Target: DUF2384 domain-containing protein from Burkholderiales.

Target sequence: MRIFLSHVAGGGEVDPDAFTRIFRVDPADRISIIKSGVKPEAFGVIARHMDRTREQLGKTLGLSVTTIDRKQKAGENLSPEQSERVVAMAKLIGQVQAMVEESGDPEGFDAAHWLGRWLDEPLPALGGQRPADFMDTAEGRELVSRLLAMAQSGAYA

Starting binder sequence: MSEIEKKVKEAKKNIFEVGMAMFNKPPSGAKKSKELREKFKEYVKKKEYEKAIEVFEEMKRYAQ

The predicted pose of the binder on its target:
């Protein structure tokens, strides 16, 4: 399934469900998207929705904005490694949207914008570090996803 | 729409963010957040709106 790529890469308004769909697709489909390579335009769309600069998002994900810009001009897809980082952010935004749908009224809630703010918040569970500090490695991204899930479920593993 | 129903509608819009703010508050903020969110949902389902708002106000106090 390539719903995320078509909605994000179109240059128009993002479908409100696009992030939730990336979060909910079968892992095999998400792996296929990553292996095929994501269009570089997705990076900028995500940054805009998070109300973050491209430089801020690049630092958070450990991605070179210069490299992304070059690939965008050249019409190249991101590498699988670069695509995994971009897809992981989209998936995390979708996780937040799903959490809001479970706990309250999602109407008017902007999951990407909220997550952009929350990633910069120092957390006691992280010893005062910010979730953004962990997003540049796959293990750190999994840790952040697990923290959100634990906060929502009320369980510490 | 009555005043209490307006308050419930507003609480529904804010409950996720308040619950996440509770997560940062010791002790057991995540557990308390889940407990109170579930109570809020049950009171709204039963149309016991004053009780639902009492729960939401407790969540806000905890999140401070």
């Amino acid at each position: 399934m390539r719903i995320f790529l078509s909605h994000v890469a179109g240059g128009g308004e993002v479908d409100p469900d696009a992030f939730t769909r990336i979060f909910r697709v079968d892992p095999a489909d998400r792996i296929s998207i990553i292996k095929s390579g994501v269009k570089p335009e997705a990076f900028g769309v995500i940054a805009r929705h998070m109300d973050r600069t491209r430089e801020q998002l690049g630092k958070t994900l450990g991605l070179s904005v210069t490299t992304i810009d070059r690939k965008q001009k050249a019409g190249e897809n991101l590498s699988p490694e670069q695509s995994e980082r971009v897809v992981a952010m989209a998936k995390l935004i979708g996780q937040v949207q799903a959490m809001v749908e479970e706990s309250g009224d999602p109407e008017g809630f902007d999951a990407a914008h909220w997550l952009g703010r929350w990633l910069d918040e120092p957390l006691p569970a992280l010893g005062g570090q910010r979730p953004a500090d962990f997003m540049d490695t796959a293990e750190g991204r999994e840790l952040v996803s697990r923290l959100l899930a634990m906060a929502q479920s009320g369980a510490y593993a | 729409m009555s005043e209490i129903e307006k308050k419930v509608k507003e609480a529904k819009k804010n409950i996720f963010e308040v619950g996440m703010a509770m997560f940062n508050k010791p002790p057991s903020g995540a557990k308390k957040s889940k407990e109170l969110r579930e109570k809020f949902k049950e009171y709204v389902k039963k149309k016991e709106y004053e009780k639902a708002i009492e729960v939401f106000e407790e969540m806000k106090r905890y999140a401070q």

All structures here are computed rather than measured, so every effect on binding is a prediction.

## Mutant 1: N24W and R37L

With N24W and R37L, the binder ranks worse than the starting design. Both edits remove a hydrogen bond: N24, on the binder's first helix, bonds to target E121, and R37, on the second helix, bonds to the backbone of target Q152 and rests against that residue. The mutant has no reliable modeled position on the target. Putting hydrophobic side chains at these polar contacts may be the cause, although the two edits cannot be judged separately. Neither is kept.

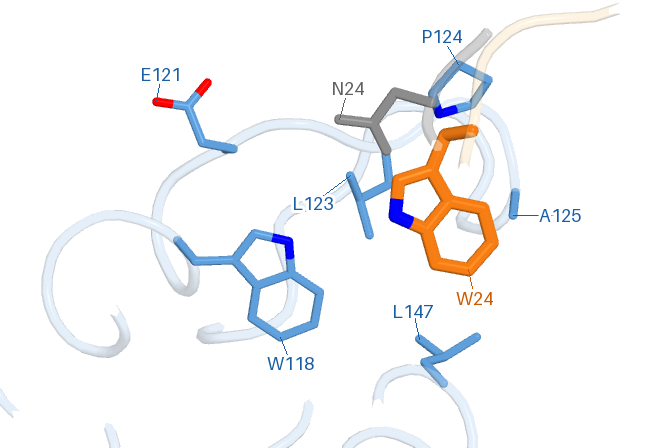
N24W near target W118, E121 and L123, with the old side chain in gray, the new one in orange and target residues in blue. Only one of the repeated predictions is pictured each time, with dashes for its possible hydrogen bonds; some don't hold up in repeat predictions, and the text doesn't count them.

## Mutant 2: F16L and M20K

F16L and M20K together come out far behind the starting design in the prediction. Both sites lie on the first helix. F16 sits against a hydrophobic patch formed by target V96, M99, V100, F109 and W114, and M20 covers the neighboring W114, W118 and A151. The model cannot place the mutant with confidence. Leucine offers less surface than phenylalanine, and lysine brings a charge into nonpolar surroundings, so either could contribute. Both edits are dropped.

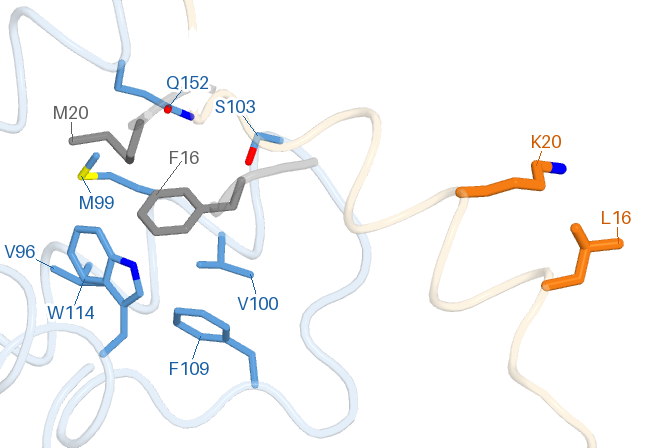
F16L and M20K, laid onto the earlier design's pose, with target V96, M99, V100, F109 and W114.

## Mutant 3: F23R

The F23R mutant is less likely to bind than the starting design, by the model. F23, late in the first helix, lies against target A151, whereas the arginine version has no dependable pose. An alanine side chain offers only a methyl group, which probably suits an aromatic ring better than a charged group that needs water or hydrogen-bond partners. F23 stays.

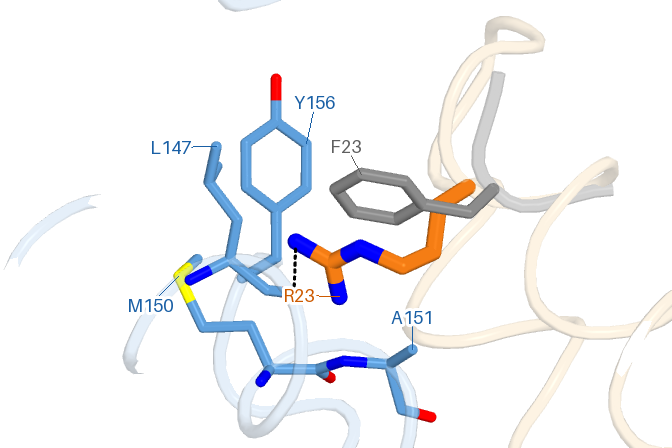
F23R beside target L147, M150, A151 and Y156.

## Mutant 4: Y43H

Y43H leaves the ranking about where it was. Neither tyrosine nor histidine at this position on the second helix makes lasting contact with the target, which is consistent with the neutral result. The starting design remains the best design so far.

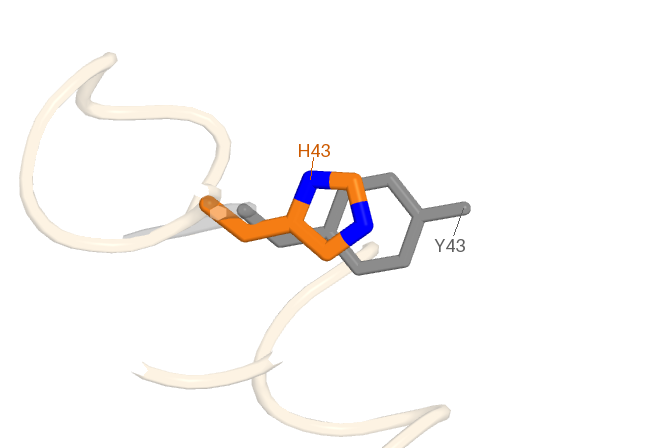
Y43H, with no target residue close enough to be drawn.

## Mutant 5: E17V

The prediction puts E17V roughly level with the starting design. E17, on the first helix, lies against the aromatic rings of target F109 and W114, and the shorter valine only grazes them. Neither the charge nor the full reach of glutamate seems essential here, but a small hydrophobic replacement brings no advantage. The edit is not carried forward.

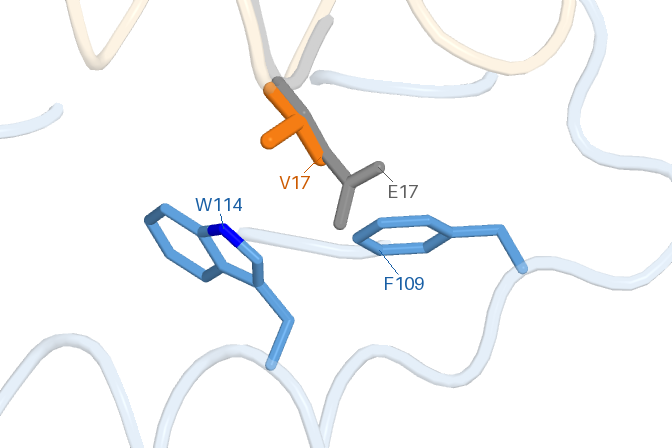
E17V next to target F109 and W114.

## Mutant 6: I15K

I15K ranks far worse than the starting design. I15, on the first helix, only brushes target S103 and G104, yet with lysine the model finds no convincing arrangement of the complex. So light a contact does not explain so large a loss. The isoleucine may help support the binder's own fold, or a charge may be poorly tolerated this close to the target. I15 is retained.

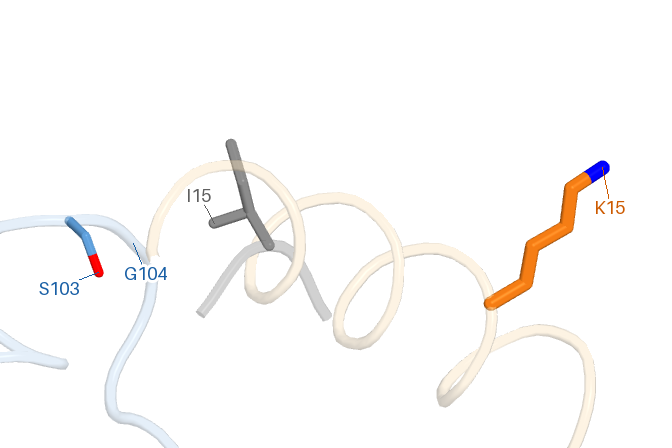
I15K, laid onto the earlier design's pose, with target S103 and G104.

## Mutant 7: F16M

F16M comes out behind the starting design in the prediction. Methionine preserves the nonpolar character of the position, but it replaces the ring that spans target V96, M99, V100, F109 and W114 with a slender, flexible chain, and the pose becomes uncertain. Hydrophobicity alone appears insufficient for this patch. The edit is rejected.

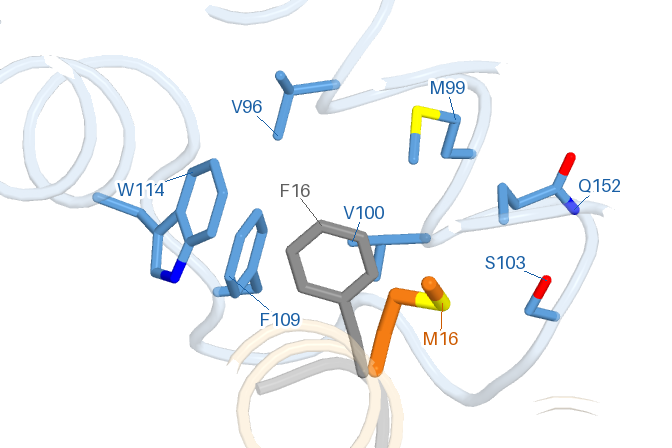
F16M among target V96, M99, V100, F109 and W114.

## Mutant 8: F16I

By the model, F16I makes the binder less likely to bind than the starting design. The contacts of F16 with the same hydrophobic patch again give way to an unresolved pose. Isoleucine branches close to the backbone and has less reach than phenylalanine. Together with the methionine result, and in keeping with the leucine double mutant, this suggests a need for a broad, flat side chain. F16 is kept.

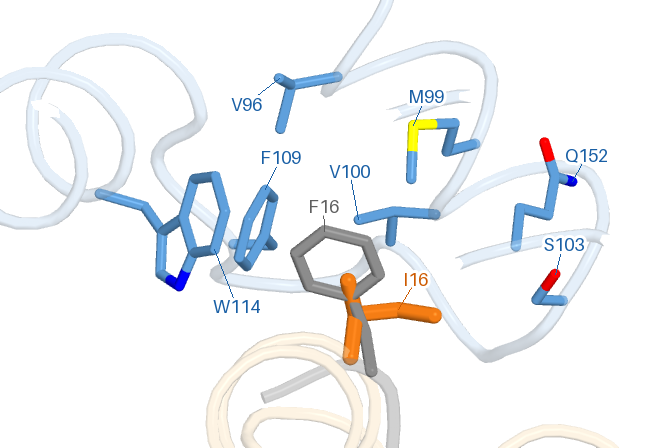
F16I facing target V96, M99, V100, F109 and W114.

## Mutant 9: A30N and K41F

The pair A30N and K41F ranks worse than the starting design. On the second helix, A30 fits against target A151 and G154, and K41 donates a hydrogen bond to the backbone of target E102. No trustworthy pose emerges for the mutant. Asparagine may crowd a close approach between small residues, and phenylalanine cannot make the lysine's bond, but the share of each is unknown. Both are discarded.

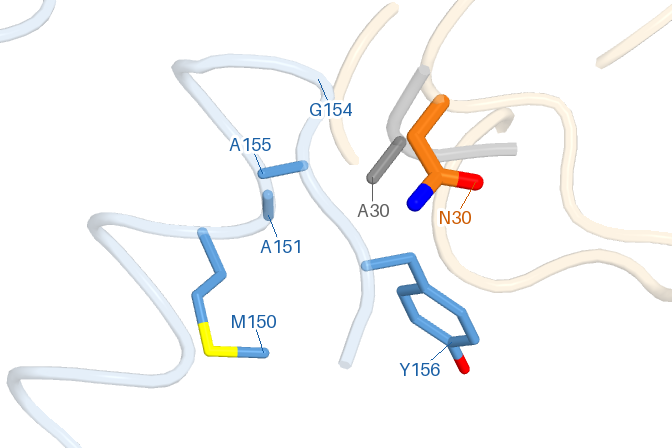
A30N near target M150, A151, G154 and Y156.

## Mutant 10: K12D

K12D comes out far ahead of the starting design in the prediction. K12, on the first helix, meets the target through a hydrogen bond between its own backbone and that of D105. D12 keeps this bond and also nestles against target G104 and D105. Elsewhere, binder K13 gains contact with target D105, binder I15 with S103, and binder N24 with L123.

Charge pairing is an unlikely explanation, since the edit places one aspartate beside another. The shorter side chain may instead let the helix settle more closely against the target loop. The K12D mutant becomes the best design so far.

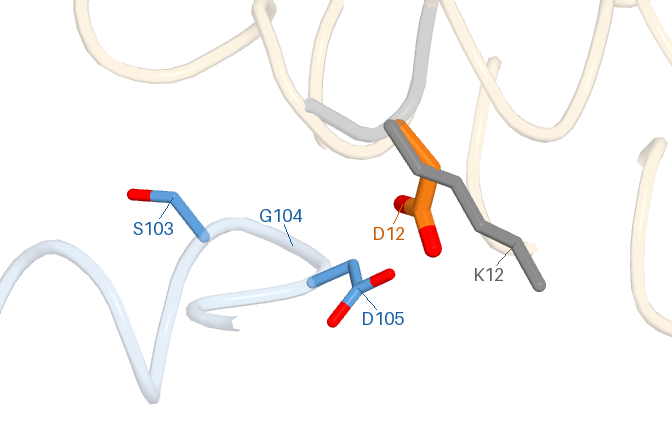
K12D beside target S103, G104 and D105.

## Mutant 11: M20L and P26Y

Adding M20L and P26Y leaves the binder far less likely to bind, by the model, than the K12D design. M20 reaches target W114, W118 and A151, but L20 keeps only W114. P26, in the loop between the first two helices, rests on target P124, while Y26 finds no stable partner.

The neighboring binder residue P27 picks up target P124 and A125, and binder K13 reaches E107. However, binder N24 loses its hydrogen bond to E121, and binder S28 leaves Y156. Reduced coverage by the branched leucine is a plausible cause of the decline, though it is not tested alone. Neither edit is kept.

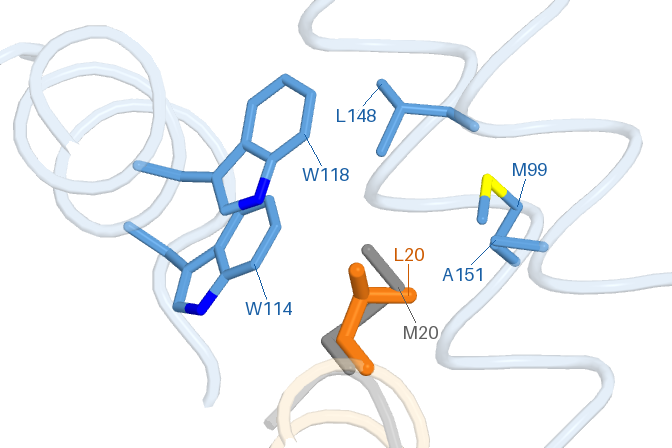
M20L with target M99, W114, W118, L148 and A151.

## Mutant 12: E38D

E38D ranks far worse than the K12D design. Neither glutamate nor aspartate at this site on the second helix consistently touches the target, and the only change in contacts is an added hydrogen bond from binder D12 to the backbone of target D105. The contacts therefore do not account for the result. Aspartate is generally less favorable in helices and might unsettle the segment carrying R37 and K41. E38 stays.

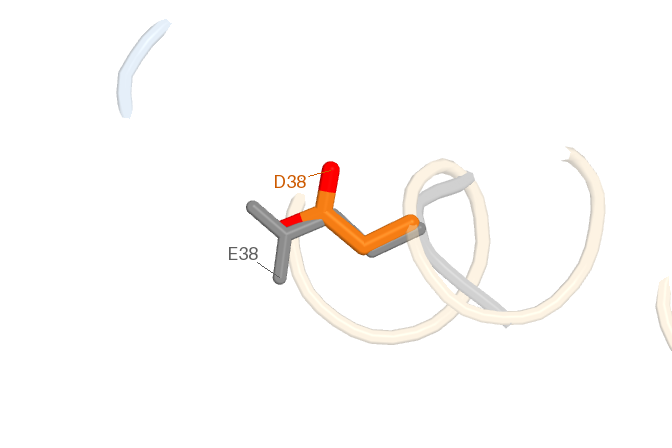
E38D, with no target residue near enough to be shown.

## Mutant 13: K25R and A30R

In the prediction, K25R with A30R falls far behind the K12D design. K25, at the end of the first helix, skims target P124, and A30 lightly meets target M150, A151, G154 and Y156 in that design. The double mutant cannot be positioned reliably. K25R conserves charge, whereas A30R adds considerable bulk close to the target, making it the likelier culprit. That would agree with mutant 9, but position 30 is changed alone in neither case. Both edits are dropped.

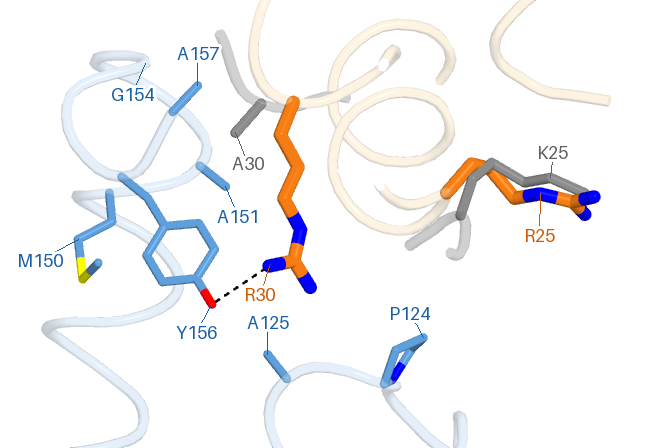
K25R and A30R with target P124, M150, A151, G154 and Y156.

## Mutant 14: P26Q and K32L

P26Q combined with K32L ranks far better than the K12D design. Q26 gives up the proline's contact with target P124, and position 32, on the second helix, has no persistent target contact as either lysine or leucine. The gains occur nearby: binder F23 now reaches target A125, and binder P27 lies against P124 and A125. Binder N24 loses its hydrogen bond to E121, and binder S28 its contact with Y156.

Removing the proline may let the loop reseat, and leucine may stabilize the second helix, but neither edit can be credited alone. Mutant 11 shows the same changes at P27, N24 and S28 with the opposite outcome, so that shift is not enough by itself. Both edits join K12D in the best design so far.

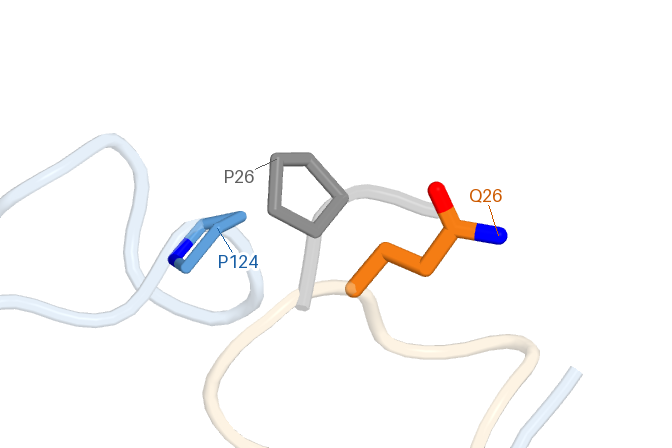
P26Q near target P124.

## Mutant 15: R37Q

The model rates R37Q as less likely to bind than mutant 14. R37 donates a hydrogen bond to the backbone of target Q152, whereas Q37 loses that bond and makes only glancing contact with target S103. A new hydrogen bond from binder D12 to the backbone of D105 does not make up the difference. Glutamine is polar but probably too short to stand in for arginine, a reading that also fits the leucine in mutant 1. R37 is retained.

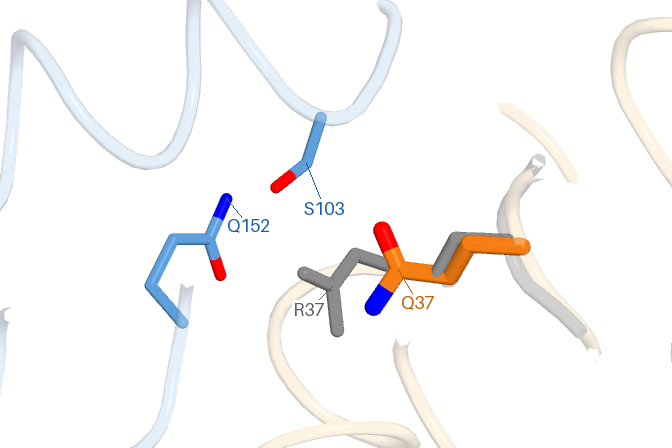
R37Q with target S103 and Q152.

## Mutant 16: K41W

K41W comes out far behind mutant 14 in the prediction. K41 bonds to the backbone of target E102 and leans on S103, and W41 preserves only the S103 contact. The disturbance extends to the first helix: binder D12 loses its backbone hydrogen bond with D105, and binder I15 and F16 both lose S103, although F16 gains Q152. The bulky ring may displace this edge of the interface as well as removing a polar anchor. The edit is not kept.

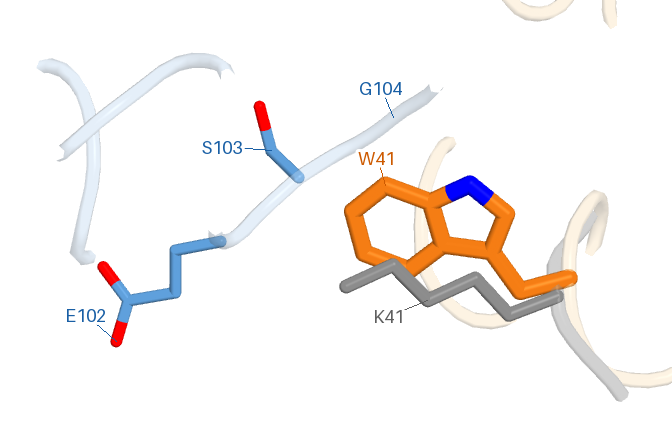
K41W beside target E102, S103 and G104.

## The final design and what the target favors

Mutant 14, carrying K12D, P26Q and K32L, is the best overall. It ranks far better than the starting design, and its interface is modeled with confidence.

Final binder sequence: MSEIEKKVKEADKNIFEVGMAMFNKQPSGAKLSKELREKFKEYVKKKEYEKAIEVFEEMKRYAQ

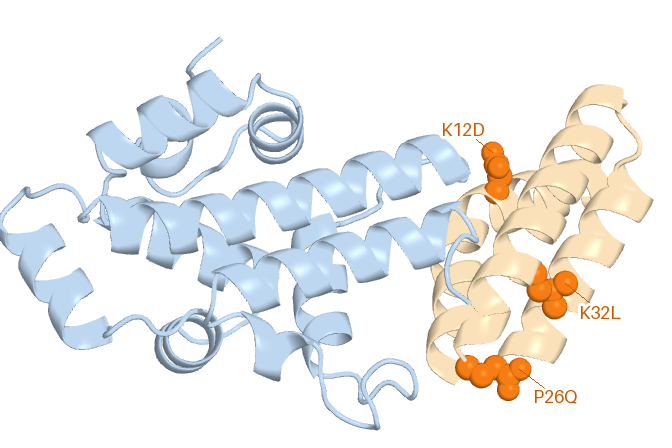
The whole final complex, with the target in pale blue, the binder in pale orange and the side chains that differ from the start as orange spheres.

The predictions favor a hydrophobic center on the binder's first helix. Position 16 is best served by phenylalanine, against target V96, M99, V100, F109 and W114, and smaller nonpolar substitutes fare worse. Position 23 suits an aromatic ring, which in the final design contacts target A125, L147, A151 and Y156. Methionine at 20 spans W114, W118 and A151, although its replacements are tested only alongside other edits. A positive charge is disfavored at 15 and 23.

Around this center, the model prefers a short aspartate at binder position 12, against target G104 and D105. It also favors long, basic hydrogen-bond donors at 37 and 41, which reach the backbone of target Q152 and E102, over a shorter amide at 37 or a bulky ring at 41. Binder N24 ends up bonded to target W118, and binder P27 lies on P124, A125 and Y156. Q26 and L32 are supported as a pair, and position 30 is probably best kept small. Positions 17 and 43 tolerate the replacements tried, but a lack of target contact does not make a site safe to change, as the large predicted loss with E38D shows.